Mutating an antibody Fv against a glutaredoxin domain

The target is a glutaredoxin domain-containing protein from Bursaphelenchus.

Target sequence: MKILFFLAVYSFVGLGLCEDPLIVTTTPVDVEVREEIGKDLDKILTSHKAVLFSKTYCPFSKALKGILGSYKIDDLHIEEVNLRGDMKKVQDELQTHSHIHTVPQFYLNGEFVGNYDKVHKLERDGKLRQILEDAGVVPKH

Starting Fv, numbered sequentially along each chain: VH: EVQLQESGPGLVKPGGSLSLSCAASGFTFSSALMSWVRQTPERGLEWVAYIIDEYFTEYAPSTVKGRFTVSRDNAKNTLYLQMNSLTSEDTAVYYCAATVGNGSNFYDYWGQGTLVTVSS VL: DIQMTQSPASLSASVGDRVTITCRASENVKGILAWYQQKPGKSPKLLVYNANTLLEGVPSRFSGSGSGTDFSLTISSLQPEDFATYYCQHGGSSPTTFGSGTKLEIK

This is the structural model for those sequences.
């Protein structure tokens, strides 16, 4: 099956990301709510040097917190998007910043650093400490 | 293709210990979230533990009570479960399961299961 | 812990019938719900994840639906190989829990 071979290759290279269905438990969102969400996220990203968007039940969000926790990062803000009533719209807005809809998403000084896969690779390659030092969130050595 | 094979069945007395292993092939083991799930007729399917990598493991809270340890050896493509202080409540078929990133966060592949019996 | 209540506990139906199995969560699981099929003597197989997404290779007669706390699995035209026990599972919080199962018997 030629189509199955192609799809099997993509399936085997995927790494765990937490994507929830688009089924929403909140009321429909209007234009004013979208603008408020955008302003709220911009404030979060500019008010903190390090920001992690997370879901409390997501294994990959928890794992990324473990990596970051080993560094004692100064001014790390964790936004648990599943505890907000507007989760889908928050992730839609995050997608405009990072081009991904999933969590976790880690930001330094307002710039997207990566999801779990990217940050884990930076840690394994011994590169994450330098990135955090350059961002001013951990002491330099 | 994808294969997950748990170690053979085990019989152990209450208070005893047992180590399970699960050999994996046919997918990139190091990139998968690996889990242990157990099943009995009375309680059904029950999540036991998962491991993502060297930084994160999680255990079912009250049912495992610090008695179990999940680990993995990516060089050997093997998942492990160390079970200590076993009671009759731990008698079950134990499955290893893999989440390989199809977007599901659920168990894409399962082993055949291995019976663990805790009995005097 | 979120309790997953499946109904019915067992169901008898004929080849060609449309069957629906339901699963209710005690709390909102945000659509993070899976369905598994388990045949006698076999391990479970994932059919549906995130409430309504079919895994590659699963026959199109299977469909999942629902949101919030109420979910269902539908088989639109029952086949002899669909004899099995079906389980739901949520991933909306820790710990993940499974329903008690629905045994589907073919008349």
């Amino acid at each position: 099956m030629k189509i199955l071979f192609f799809l099997a290759v993509y399936s085997f290279v995927g790494l765990g990301l937490c994507e929830d269905p688009l089924i929403v438990t909140t009321t429909p969102v209007d234009v004013e709510v979208r603008e408020e969400i955008g302003k709220d996220l911009d404030k979060i990203l500019t008010s903190h040097k390090a920001v992690l968007f997370s879901k409390t039940y997501c294994p990959f969000s928890k794992a990324l917190k473990g990596i970051l926790g080993s560094y004692k990062i100064d001014d790390l803000h964790i936004e648990e998007v599943n505890l907000r009533g507007d989760m889908k719209k928050v992730q839609d807005e995050l997608q405009t910043h990072s081009h991904i809809h999933t969590v976790p998403q880690f930001y330094l000084n307002g710039e997207f650093v990566g999801n779990y896969d990217k940050v884990h690779k930076l840690e394994r390659d011994g590169k994450l400490r330098q990135i955090l030092e350059d961002a001013g969130v951990v002491p330099k050595h | 293709e994808v294969q997950l094979q748990e170690s053979g069945p085990g019989l152990v007395k209450p208070g005893g210990s047992l180590s399970l292993s699960c050999a994996a092939s046919g997918f990139t083991f190091s990139s998968a979230l690996m889990s242990w799930v157990r099943q009995t007729p009375e309680r059904g399917l029950e999540w036991v533990a998962y491991i993502i990598d060297e930084y994160f493991t999680e255990y079912a809270p009250s049912t495992v009570k610090g008695r179990f340890t999940v680990s993995r050896d990516n060089a050997k493509n093997t998942l492990y479960l160390q079970m200590n202080s076993l009671t009759s409540e731990d008698t079950a078929v134990y499955y290893c399961a893999a989440t390989v990133g199809n977007g599901s966060n659920f168990y894409d592949y399962w082993g055949q299961g291995t019976l663990v019996t805790v009995s005097s | 812990d979120i309790q997953m209540t499946q109904s019915p506990a067992s169901l008898s139906a004929s080849v060609g019938d449309r069957v629906t199995i339901t699963c209710r969560a005690s709390e909102n699981v945000k659509g993070i719900l899976a369905w598994y099929q388990q045949k006698p003597g076999k391990s479970p197989k994932l059919l549906v994840y995130n409430a309504n997404t079919l895994l590659e290779g699963v026959p199109s007669r299977f469909s999942g639906s629902g949101s919030g706390t109420d979910f269902s699995l539908t088989i639109s035209s029952l086949q002899p190989e669909d004899f099995a026990t079906y389980y739901c599972q949520h991933g909306g919080s820790s710990p993940t829990t499974f329903g008690s199962g629905t045994k589907l018997e073919i008349k």

Every structure and binding outcome here is computed, not measured.

1. Q: Is the variant with VH F27Y and Y55P plus VL E56R and S94V affinity-enhancing, affinity-reducing or neutral? A: Affinity-reducing, by prediction, so the start remains the working design. VH Y55 lies against target I67, H120 and E123 and hydrogen-bonds to E123. Proline lacks that aromatic ring and hydroxyl, a plausible cost, but the variant yields no reliable pose to inspect.

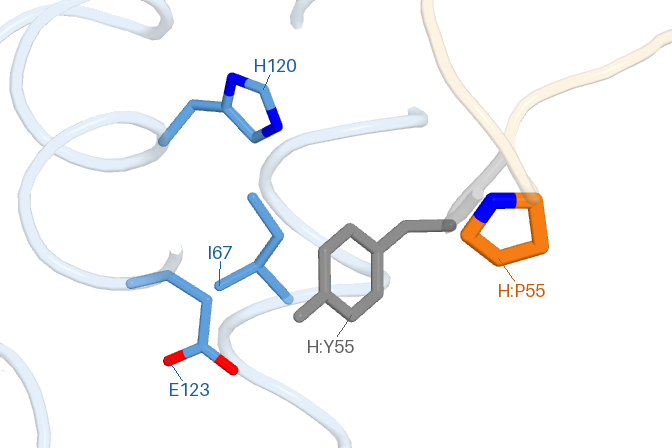
VH Y55P beside target I67, H120 and E123, with the old side chain gray, the new one orange and target residues blue. Here and below, any dashes link polar atoms that lie close in one sampled model; the description keeps to bonds found in a majority of the models.

2. Q: Do VL G31L and I32P make the Fv bind better? A: Yes, predicted binding goes up, and both join the working design. VL P32 keeps isoleucine's contact with target Y57, while VL L31 adds another, probably covering more of that ring. The pose shifts, and the VL S93 backbone gains a hydrogen bond to target K62.

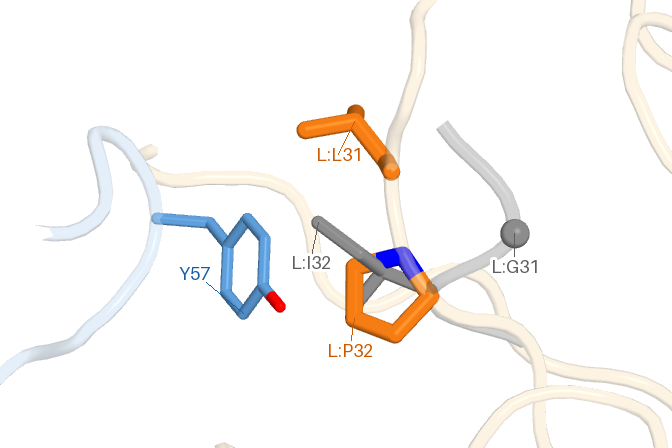
VL G31L and I32P beside target Y57, with the old binder overlaid on the new pose.

3. Q: Should we expect VH I52F and E54G with VL P32G and S93G to boost binding? A: No, expect a large decline, with no dependable pose. Phenylalanine may crowd the spot where VH I52 meets target P59, F60 and Y116. The VL glycines also remove side chains from positions touching target Y57 and K62.

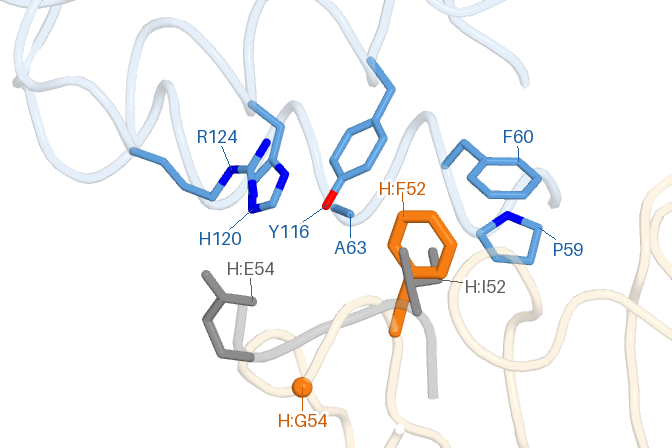
VH I52F and E54G near target P59, F60, Y116, H120 and R124.

4. Q: How would you classify VH I52V, D53E and N105D with VL G91A? A: Strongly affinity-reducing in the model. The longer VH E53 loses aspartate's hydrogen bond to target Y116. VH D105 trades a hydrogen bond to the target Y57 backbone and contact with P59 for a salt bridge to K55. The Fv moves, and VH Y55 leaves target I67, H120 and E123. One new charge pair apparently cannot repay these losses.

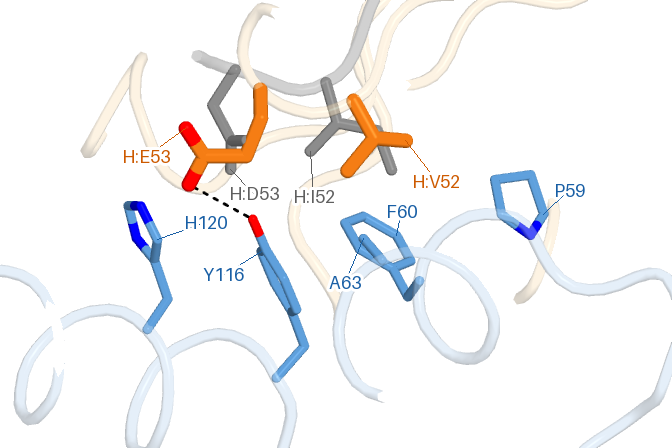
VH I52V and D53E near target P59, F60, A63, Y116 and H120.

5. Q: Do VH L33M and G103N improve binding? A: No, predicted binding stays about the same, and neither is kept. Methionine retains target P59 but loses F60, and VH N103 gives up glycine's faint contact with target Y57 and C58. VL S93 still hydrogen-bonds to target K62, now through its side chain.

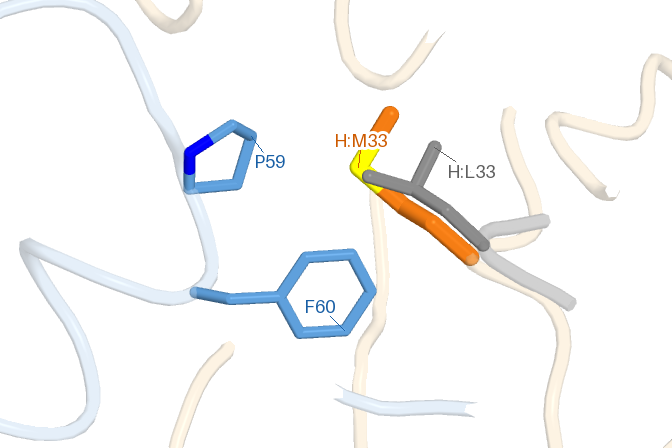
VH L33M beside target P59 and F60, with the old binder overlaid on the new pose.

6. Q: Should we expect a boost from VH Y55T and VL P32L? A: No, expect a decline. Threonine seems too short to replace tyrosine against target I67, H120 and E123. VL L32 still meets target Y57, but in the shifted pose VL L31 does not, and hydrogen bonds from VH N105 and VL S93 disappear.

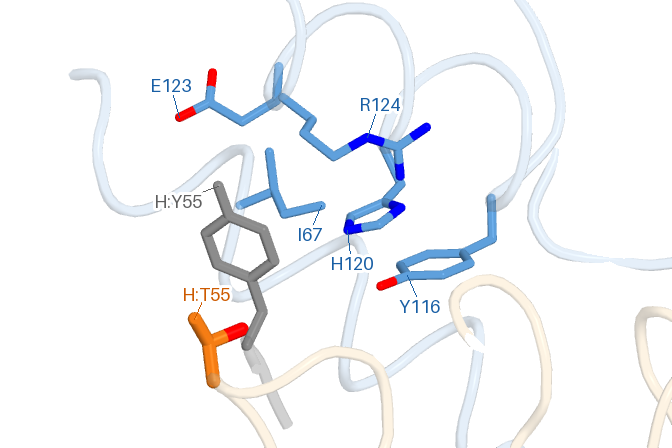
VH Y55T near target I67, H120 and E123.

7. Q: Are VH F56Y and N102T together enhancing, reducing or neutral? A: They reduce predicted affinity. Either ring at VH 56 rests on target K62 and A63, so the cost may lie elsewhere: VH 102 loses its contact with target T102, and the pose shifts, dropping the VL S93 backbone bond to target K62.

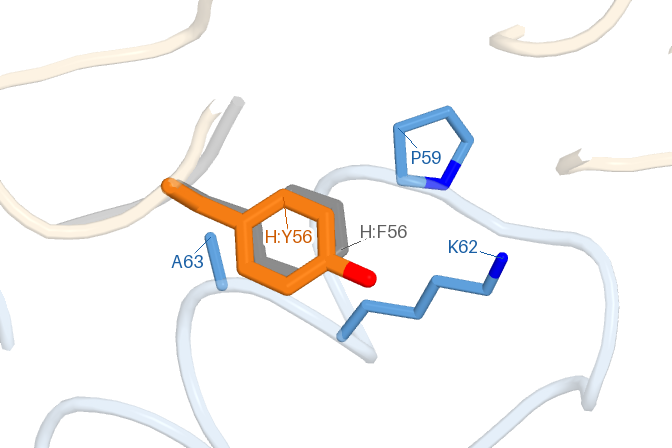
VH F56Y beside target P59, K62 and A63, with the old binder overlaid on the new pose.

8. Q: Do VH D53F and VL P32M strengthen binding? A: No, predicted binding is far worse, and no trustworthy pose emerges. Phenylalanine cannot reproduce the hydrogen bond from VH D53 to target Y116, and methionine may loosen the VL loop beside target Y57. Either could be responsible.

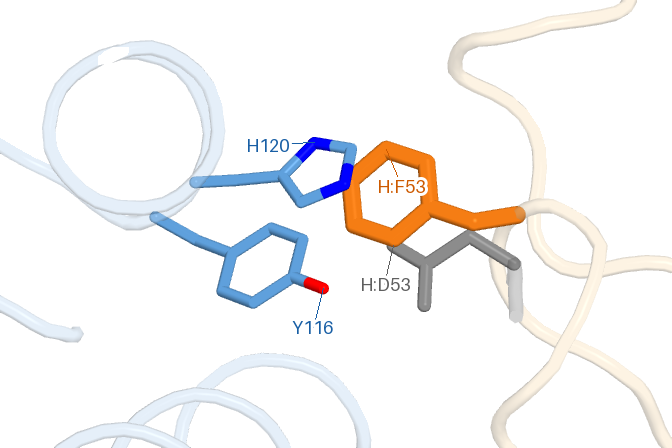
VH D53F near target Y116 and H120, with the variant overlaid on the earlier pose.

9. Q: Should we expect VH Y50H and VL G92L to boost binding? A: Yes, a boost is predicted, and both enter the working design. VH 50 loses contact with target P59, which VL L92 only grazes, so the benefit may come from the accompanying change of pose. VH S31 now hydrogen-bonds to target D117, and VH Y55 exchanges target E123 for the small helical residues A63 and G66. Meanwhile, VH N105 releases target Y57 and P59.

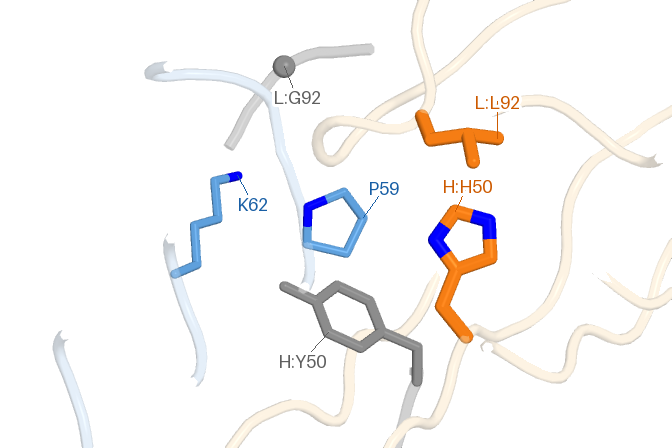
VH Y50H and VL G92L near target P59 and K62.

10. Q: How would you classify VH F56Y with VL S93A? A: Neutral for predicted affinity, so neither is kept. Tyrosine preserves the ring's contacts with target P59, K62 and A63. Alanine loses serine's packing and hydrogen bond with target Y57, and the salt bridge from VH E58 to target K62 goes too, apparently at little net cost.

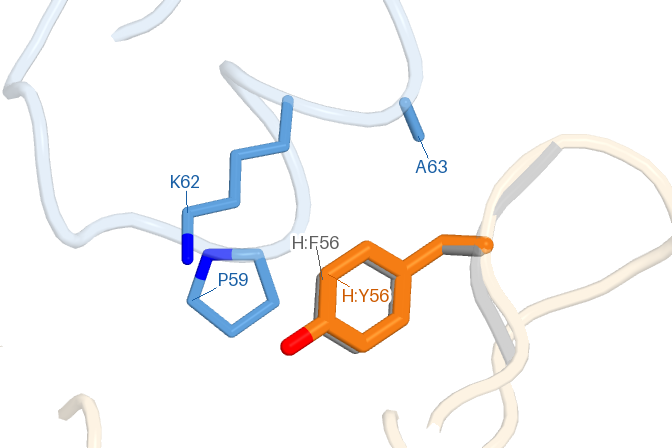
VH F56Y beside target P59, K62 and A63.

11. Q: Does the Fv bind better with VH D53W and VL P32S? A: No, it is predicted to bind far worse and cannot be placed reliably. A bulky indole replaces the small acid bonded to target Y116, while serine removes the proline ring against target Y57. As in variant 8, the two effects cannot be separated.

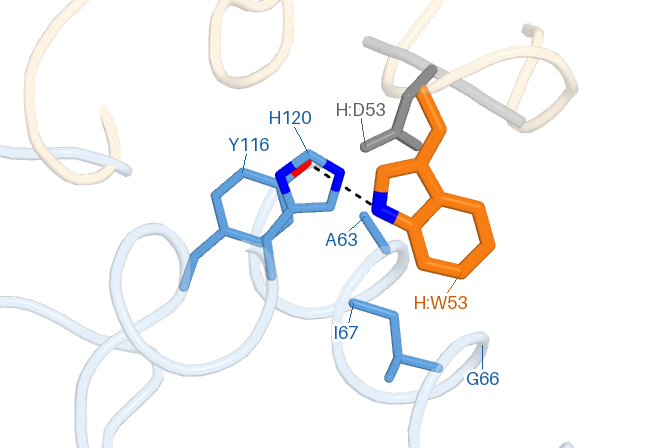
VH D53W near target I67, Y116 and H120.

12. Q: Should we expect a boost from VL Y49E and L92G? A: No, expect little change, and the working design stands. Neither residue at framework position VL 49 holds the target, and VL L92 only brushes target P59, so that leucine seems dispensable. VH S31 loses its bond to target D117, perhaps offset by VH Y55 bonding to target E123 and VH N105 meeting target Y57.

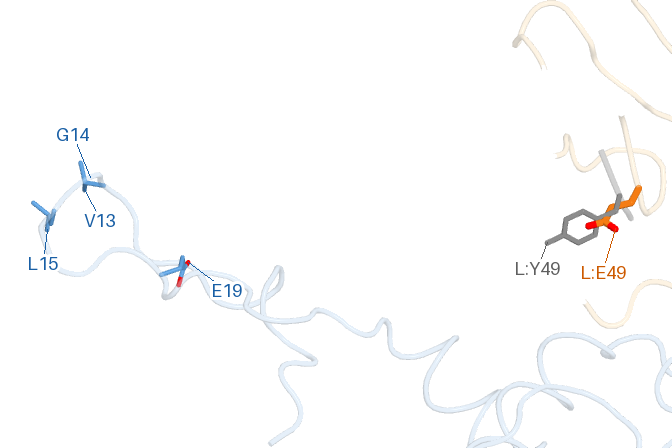
VL Y49E with target V13, G14, L15 and E19.

13. Q: Is the VH D53Y and Y55F variant enhancing, reducing or neutral? A: It sharply reduces predicted affinity, leaving the pose uncertain. Phenylalanine keeps a ring where VH Y55 covers target A63, G66, I67 and H120. Replacing the aspartate bonded to target Y116 is the more drastic change and plausibly the costlier one.

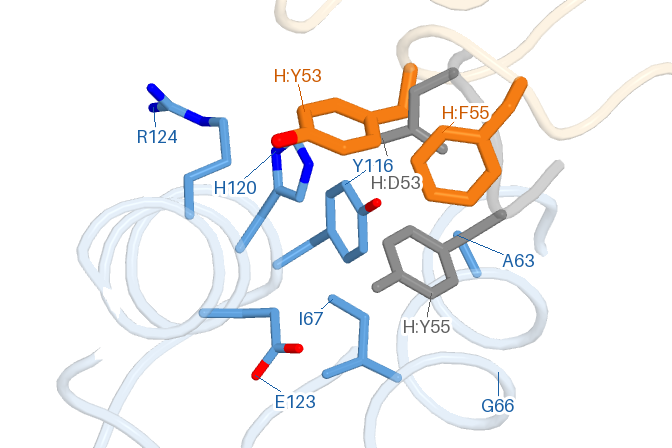
VH D53Y and Y55F near target A63, G66, I67, Y116 and H120, overlaid on the earlier pose.

14. Q: Do VH L33M and T99D improve binding? A: No, modelled binding is far worse. Methionine loses target F60, and as the pose shifts, VH S31 loses target D117 and VH Y55 loses target A63 and G66, though VH N105 regains its backbone partner, target Y57. Since L33M is tolerated in variant 5, suspicion falls on the new charge at VH 99, acting indirectly because it makes no lasting target contact.

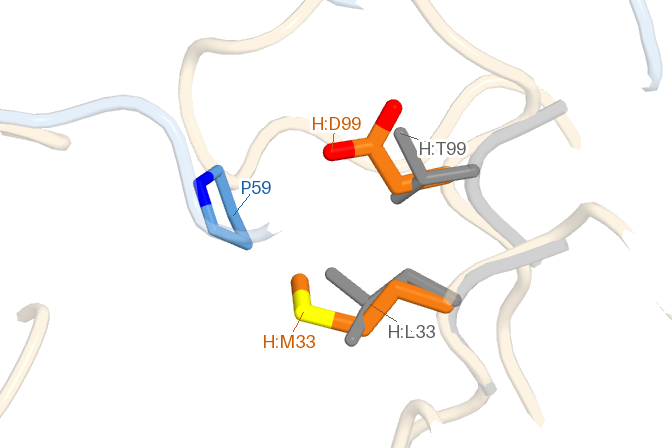
VH L33M and T99D near target P59, with the old binder overlaid on the new pose.

15. Q: Should we expect VH Y55F and G101W to boost binding? A: No, expect a decline. The VH 55 ring slides from target A63 and G66 toward E123, and the tryptophan finds no stable partner. VH S31 and L33 lose target D117 and F60, respectively. Either the missing hydroxyl or the added bulk could drive the shift.

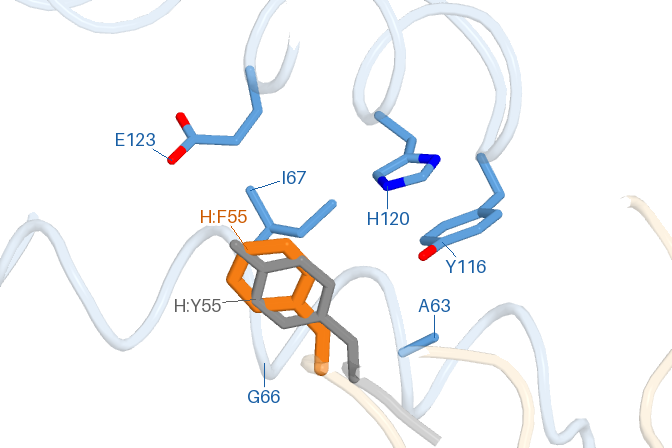
VH Y55F near target A63, G66, I67, H120 and E123.

16. Q: How would you classify VH L33M, G101V and N105V with VL L31V? A: Affinity-enhancing, by prediction, and all four join the working design. In a shifted pose, VH V105 rests on target P59 where asparagine had lost touch, and VH M33 holds both P59 and F60. VH V101 makes no lasting contact, and VL V31 only grazes target Y57. Better nonpolar coverage of that proline may explain the gain, though no mutation is tested alone.

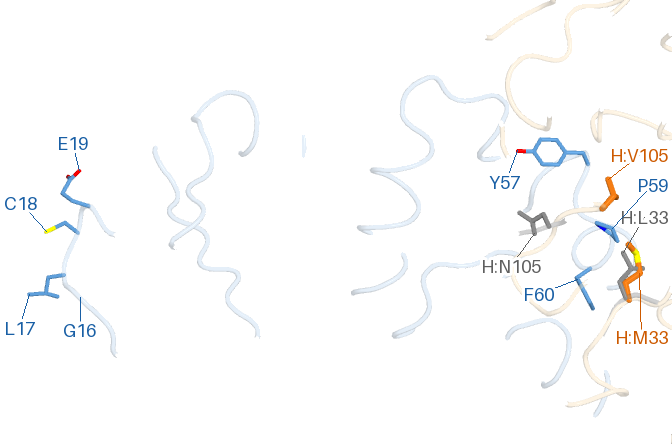
VH L33M and N105V near target Y57, P59 and F60.

17. Q: Do VH I52L, Y55G and F56H with VL L92V make binding stronger? A: No, predicted binding is far worse, with no credible pose. Glycine removes the ring spanning target A63, G66, I67 and H120. Leucine changes the shape facing target P59 and F60, and histidine offers target P59, K62 and A63 a smaller, more polar ring. These changes probably compound.

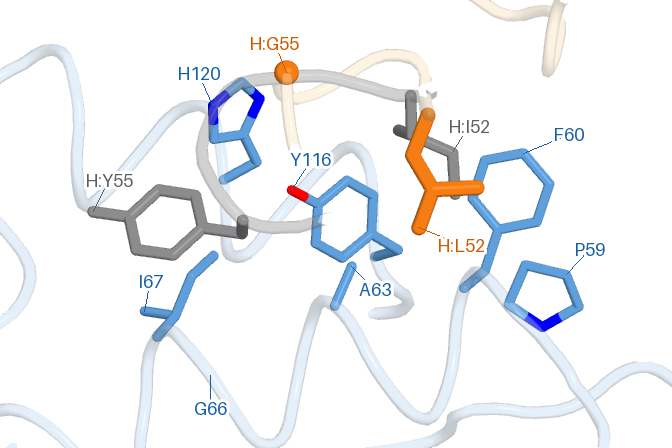
VH I52L and Y55G near target P59, F60, A63, I67 and H120, overlaid on the earlier pose.

The best design is variant 16, predicted to bind far better than the start. It carries VH L33M, Y50H, G101V and N105V with VL G31V, I32P and G92L.

Final sequence: VH: EVQLQESGPGLVKPGGSLSLSCAASGFTFSSAMMSWVRQTPERGLEWVAHIIDEYFTEYAPSTVKGRFTVSRDNAKNTLYLQMNSLTSEDTAVYYCAATVVNGSVFYDYWGQGTLVTVSS VL: DIQMTQSPASLSASVGDRVTITCRASENVKVPLAWYQQKPGKSPKLLVYNANTLLEGVPSRFSGSGSGTDFSLTISSLQPEDFATYYCQHGLSSPTTFGSGTKLEIK

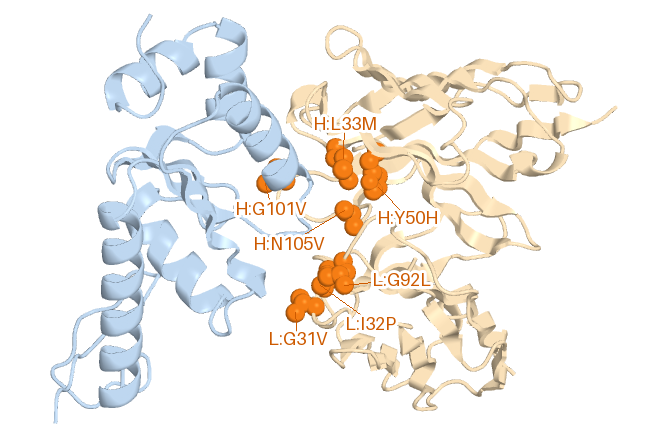
The final complex, with the target pale blue, the binder pale orange and side chains that differ from the start as orange spheres.

The predictions favor nonpolar cover for target P59 and F60, supplied by VH M33 and I52, with VH V105 adding to P59. They favor aromatic rings along the helical surface: tyrosine at VH 55 over target A63, G66, I67 and H120, and phenylalanine, or possibly tyrosine, at VH 56 over target P59, K62 and A63. Short polar side chains supply the hydrogen bonds, VH D53 to target Y116 and VH S31 to target D117, while VL P32 sits against target Y57.

The predictions disfavor larger residues at VH 53, losing the ring at VH 55 and, more tentatively, an acid at VH 99. Every variant replacing VH I52, D53 or Y55, or VL P32, fares worse, although each also carries other mutations, so the case for any single position remains an inference.